Designing a nanobody against Hcp

The target is Escherichia coli Hcp, the tube protein of the type VI secretion system. Its site centres on a strand, with aromatic and acidic side chains nearby.

Target sequence: MGNRWQSGHENEIFTFSLANSITNTGLGSQLQGITFCKLIDKSTPLLINSINNNEQLFMEFDFYRINRFGRWEKYYYIQLRGAFLSAIHHQIIENQLDTETITVSYEFILCQHLIANTEFSYLVGTP

Starting nanobody: QVQLVESGGGSVQAGGSLRLSCAASGYTVSDRDSAWFRQAPGKGDERVAVIDPRDGSTNYADSVKGRFTISQDNAKNTVYLQMNSLKPEDTALYYCASLPAKFPGIRAWNWGQGTQVTVSS

Structure prediction before any mutation:
Amino acid sequence: MGNRWQSGHENEIFTFSLANSITNTGLGSQLQGITFCKLIDKSTPLLINSINNNEQLFMEFDFYRINRFGRWEKYYYIQLRGAFLSAIHHQIIENQLDTETITVSYEFILCQHLIANTEFSYLVGTP
Amino acid sequence: QVQLVESGGGSVQAGGSLRLSCAASGYTVSDRDSAWFRQAPGKGDERVAVIDPRDGSTNYADSVKGRFTISQDNAKNTVYLQMNSLKPEDTALYYCASLPAKFPGIRAWNWGQGTQVTVSS
Repeated sequence: MGNRWQSGHENEIFTFSLANSITNTGLGSQLQGITFCKLIDKSTPLLINSINNNEQLFMEFDFYRINRFGRWEKYYYIQLRGAFLSAIHHQIIENQLDTETITVSYEFILCQHLIANTEFSYLVGTP
Repeated sequence: QVQLVESGGGSVQAGGSLRLSCAASGYTVSDRDSAWFRQAPGKGDERVAVIDPRDGSTNYADSVKGRFTISQDNAKNTVYLQMNSLKPEDTALYYCASLPAKFPGIRAWNWGQGTQVTVSS
């Protein structure tokens, strides 16, 4: 019945940002982890508990844009396997939105551009 | 603290049925969304079914609609996946997952070790 993947995008303004960095040092790719920023909300204590318990997570990130026809479309997607929330930083500043920044380390990342059907994946470390 | 233990996997002929179970501990299944994932070779994990414990609403991947049913038993703290009309392409390692934290566009799942399902023709 309800498609929760879409309902929040039809009626809400997205309030997070995400930064990811992958560099090549001439000896191989270096993954810097992911940092994302969101409004402080009811999930914040749960995220702190996840950090406190060093919980291993599987994380999914959906990225939406308004296409040329005026409709929301999911165009980019990130999966993290073997992920850990390593830090949370609150930013509570007068006359600004109350935000928090969360840092994620991971063992595996998959990035997909869903419209172009291109992708990248990488498993940190060996076998 | 949170643990998810899957069972019920195995080998079955095409057209057959299996029921997977996921015993949860360290949290109450009625407090969190639950899902089943399966591992797709060379790509990523596919989310095949999701259930919201608050209203019982469900969502399924197109590849399994009409064949798979997710459910839960709050008294046993257990999540189930009923898989009918199985096809060889359903062969995968199936994971149970729970959603401790969700915000627009982001899901962070706890997950189990998985149970293997093999469907032969």

Numbering is sequential along each chain, not by an antibody scheme. All structures and binding changes are computed predictions, unconfirmed by measurement.

Initially, the binder's CDR3 loop runs along target residues F58 to D62, and its framework meets F58, E60, Q79 and R81. Each step makes substitutions in the current lead, the best design so far, and is compared with it.

1. What would you expect from P104L in CDR3? Result: Expect much weaker binding. Binder P104 only grazes target E12 and F16, and with leucine no reliable binding arrangement emerges. Proline's rigidity may help shape the loop. The starting design remains the lead.

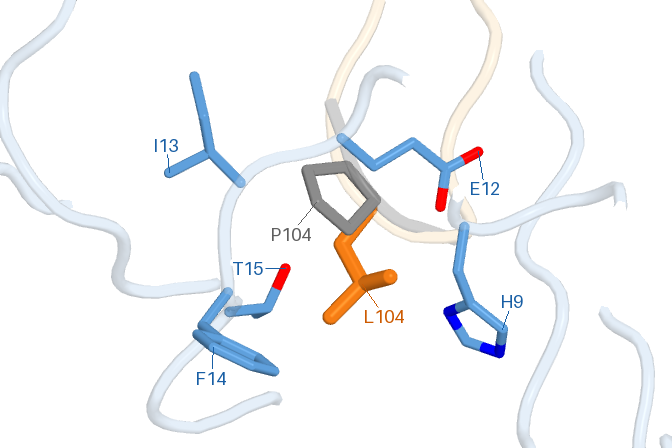
P104L near target E12, I13 and F14, with the old side chain gray, the new one orange and target residues blue. These views use one predicted model apiece and draw its polar contacts as dashes; the description keeps to bonds found in a majority of the models.

2. Is binding preserved, improved or reduced following K102E in CDR3? Result: Improved, by prediction. The lysine has no lasting contact, whereas glutamate rests against target W5 and hydrogen-bonds to its backbone. That added attachment may explain the gain. K102E joins the lead.

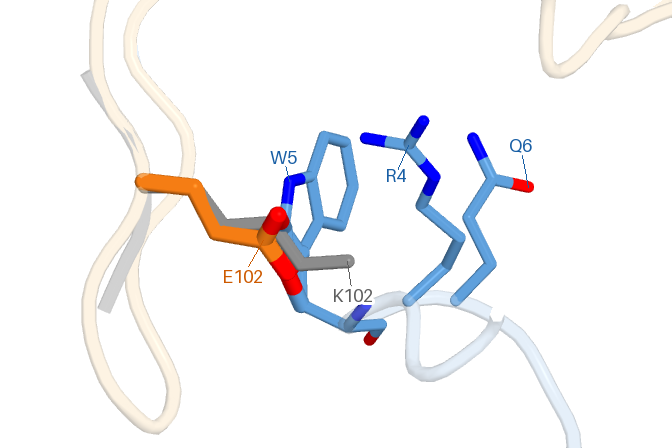
K102E with target R4, W5 and Q6.

3. How would you rate N59T+G105R for affinity: positive, negative or null? Result: Negative, as modelled. Binder position 59, in CDR2, stays out of contact. In CDR3, R105 keeps glycine's backbone hydrogen bond with target D62, lies against E12, D62 and Y64, and bonds to the E12 backbone. These extra contacts do not explain the decline, and neither substitution is isolated. Both are dropped.

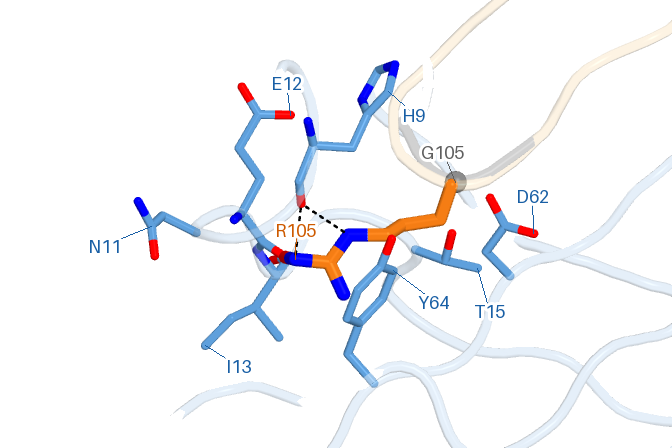
G105R with target E12, D62 and Y64.

4. What would you expect if E102L were applied? Result: Expect far weaker binding. Leucine's side chain cannot hydrogen-bond, and both the bond to target W5 and the packing there disappear. This plausibly accounts for some of the loss. E102 stays.

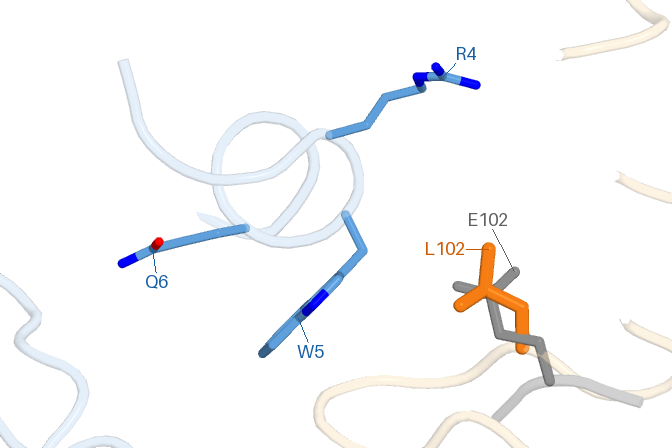
E102L with target R4, W5 and Q6.

5. Does E102Q+G105R preserve, improve or reduce binding? Result: Predicted binding is greatly reduced. The lead's E102 engages target W5 and its G105 bonds to D62, but the variant cannot be placed with confidence. Lost charge at 102 or added bulk at 105 could be responsible. Neither is kept.

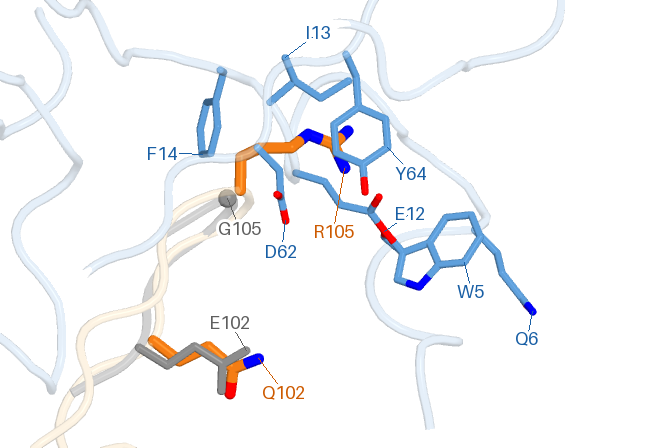
E102Q+G105R with target W5, E12 and D62.

6. Is I106L, in CDR3, positive, negative or null for affinity? Result: Negative, in the prediction. Leucine retains isoleucine's contacts with target F36 and F61 and adds M59, while binder F103 trades target L47 for F16. This hydrophobic patch seems sensitive to where a side chain branches. I106 stays.

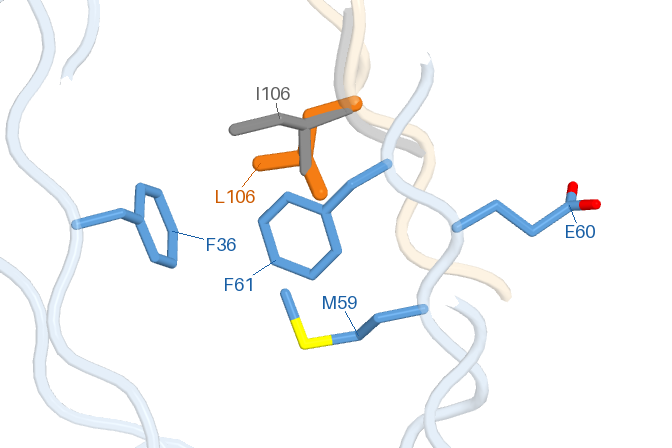
I106L with target F36, M59 and F61.

7. What would you expect from R54D+A101G? Result: Expect much weaker binding. In CDR2, binder R54 lies against target R4 despite their like charges, and aspartate loses that contact rather than forming a salt bridge. In CDR3, A101 brushes target L47, whereas glycine brushes L46. The binder also shifts, perhaps because glycine loosens the loop, though the two effects cannot be separated. The lead is unchanged.

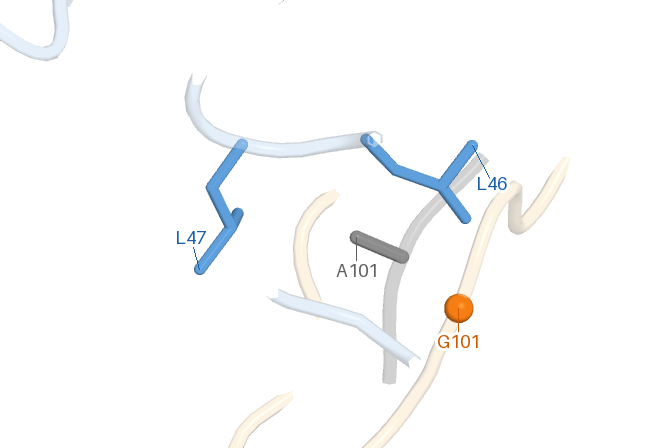
A101G with target L46 and L47.

8. Is binding preserved, improved or reduced following W109F in CDR3? Result: Sharply reduced, as computed. Binder W109 pairs backbones with target F58, leans on that residue and hydrogen-bonds to E60. With phenylalanine, the placement becomes uncertain. The smaller ring lacks tryptophan's NH donor, so both size and polarity may matter. W109 stays.

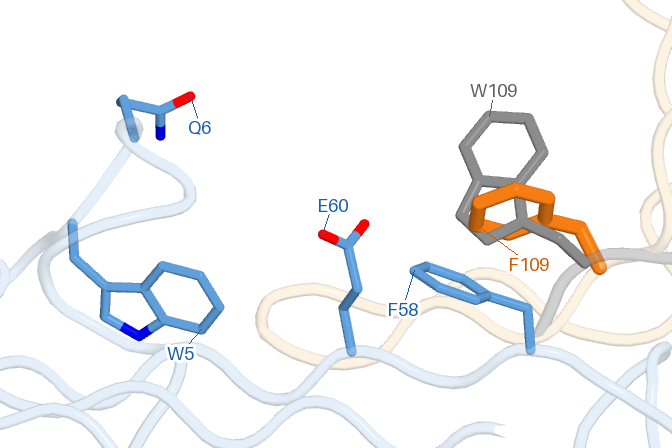
W109F with target F58 and E60.

9. How would you rate D33E+L99Q for affinity? Result: Strongly negative, by prediction. Binder D33, in CDR1, forms a salt bridge with target R4, and L99, in CDR3, just reaches W5. The variant yields no dependable complex. A longer acid might misalign the bridge, or glutamine might disturb the loop's base. Both are dropped.

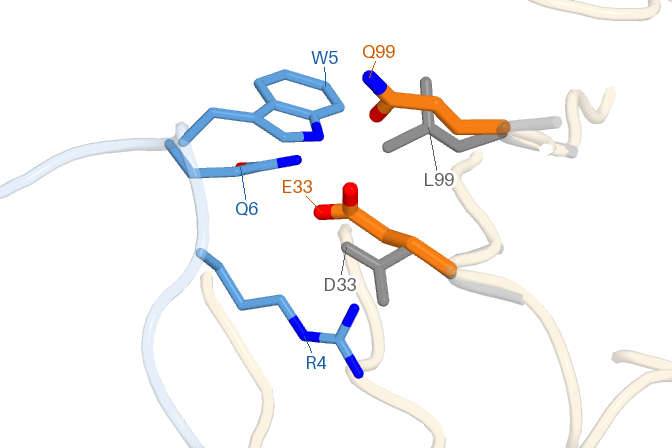
D33E+L99Q laid onto the earlier design's pose, with target R4, W5 and Q6.

10. What would you expect if E102W were applied? Result: Expect weaker binding. Tryptophan gives up the contacts with target W5 and only skims K42 and S43. As with leucine, a hydrophobic side chain appears not to replace what glutamate offers this lead. E102 stays.

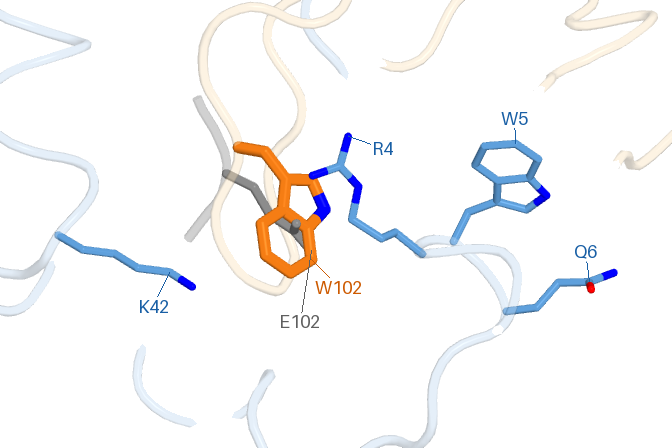
E102W with target W5 and K42.

11. Does N110G, in CDR3, preserve, improve or reduce binding? Result: Modelled binding is greatly reduced. Binder N110 lightly touches target E55, Q56 and L57, and the glycine variant finds no convincing position. Such faint contacts hardly explain the loss, but extra flexibility beside binder W109 might. N110 stays.

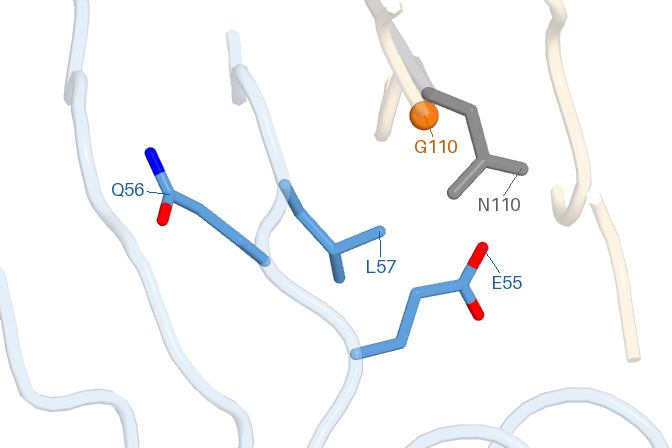
N110G with target E55, Q56 and L57.

12. Is P100L, in CDR3, positive, negative or null for affinity? Result: Positive, as predicted. Proline only grazes target L46, while leucine settles against L57. Its longer nonpolar side chain probably covers more hydrophobic surface. P100L joins the lead.

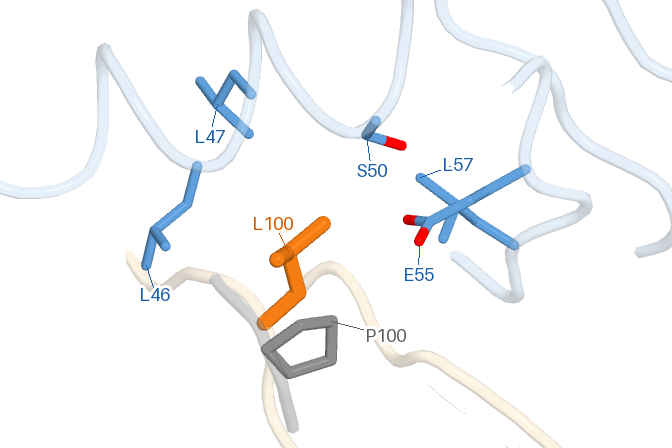
P100L with target L46, L47 and L57.

13. What would you expect from R107E in CDR3? Result: Expect weaker binding. Binder R107 forms salt bridges with target E60 and D62, despite nearby K74. Glutamate keeps the backbone bond to E60 but puts like charges together, a likely penalty. The binder shifts: its F37 and W109 lose target E60, and its D45 loses Q79, although its E102 gains a salt bridge with R4. R107 stays.

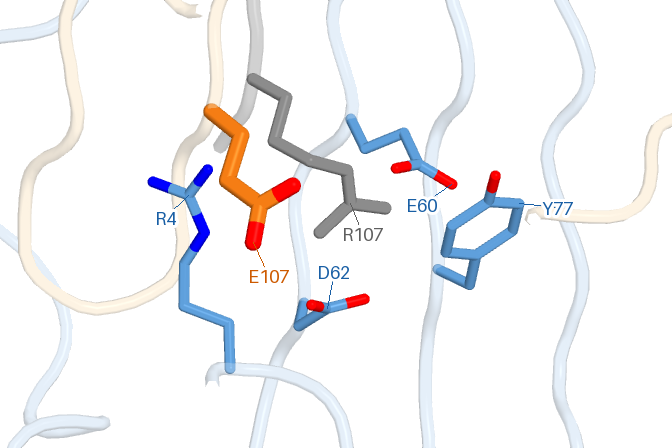
R107E with target E60 and D62.

14. Is binding preserved, improved or reduced following R107Q? Result: Reduced, in the model. Neutral glutamine keeps the backbone bond to target E60 but loses the packing and salt bridges. With the previous step, this suggests that arginine's attraction matters, beyond simply avoiding repulsion. The lead is unchanged.

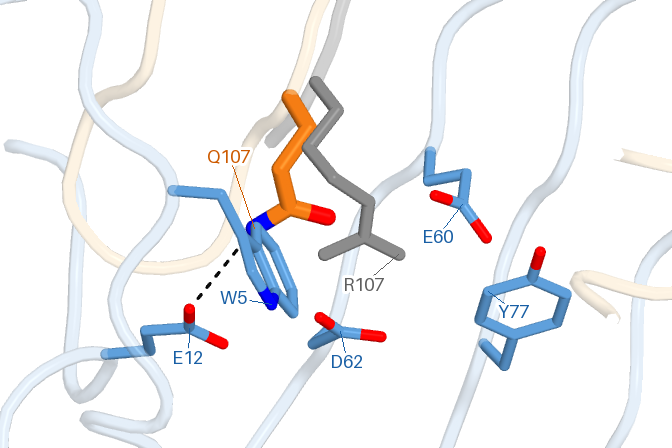
R107Q with target E60 and D62.

15. How would you rate E102K+A108I, both in CDR3, for affinity? Result: Positive, as computed. In this lead E102 no longer holds a steady contact, and the restored lysine makes none either. I108 keeps alanine's contact with target M59 and adds L57. Fuller hydrophobic packing is a plausible cause, but neither substitution is tested alone in this lead. Both are kept.

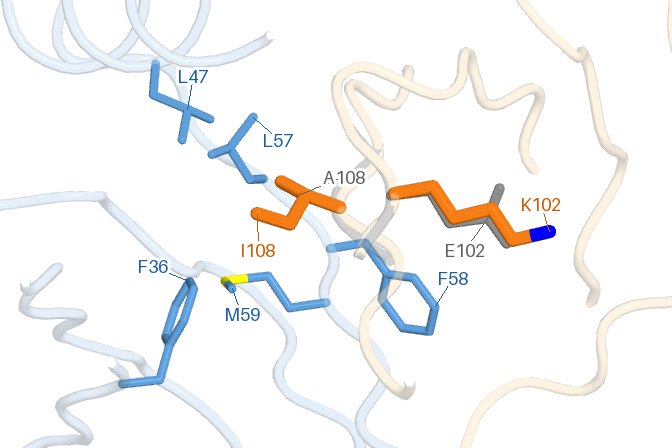
E102K+A108I with target L57 and M59.

The best design overall comes from step 15 and differs from the start by P100L+A108I. Its predicted binding is far better than the start's, and its interface is modelled with confidence.

Final nanobody: QVQLVESGGGSVQAGGSLRLSCAASGYTVSDRDSAWFRQAPGKGDERVAVIDPRDGSTNYADSVKGRFTISQDNAKNTVYLQMNSLKPEDTALYYCASLLAKFPGIRIWNWGQGTQVTVSS

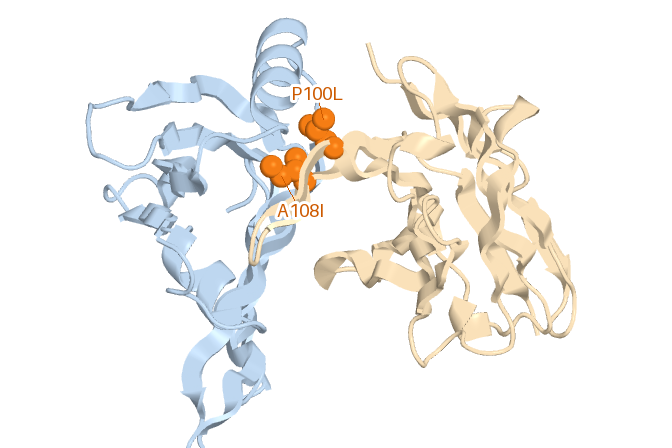
The final complex, with the target pale blue, the binder pale orange and side chains that differ from the start as orange spheres.

For this target, the predictions favor a CDR3 whose backbone pairs with target F58, E60 and D62 through binder W109, R107 and G105. They favor arginine at 107 for the acidic pair, tryptophan at 109 for target F58 and E60, and isoleucine at 106 for the aromatic patch. The best design also sets larger aliphatic side chains, L100 and I108, against target L57, and F103 against F36 and L47. Its framework contacts, never varied, place F37 and W111 on target F58, with salt bridges from binder D45 to R81 and binder R47 to E60.

The predictions argue against removing the positive charge at binder 107, shrinking W109, or putting leucine at 104 or 106, glycine at 110, or leucine or tryptophan at 102. Glutamate's advantage at 102 appears to depend on the surrounding design, and added contacts alone do not guarantee better predicted binding.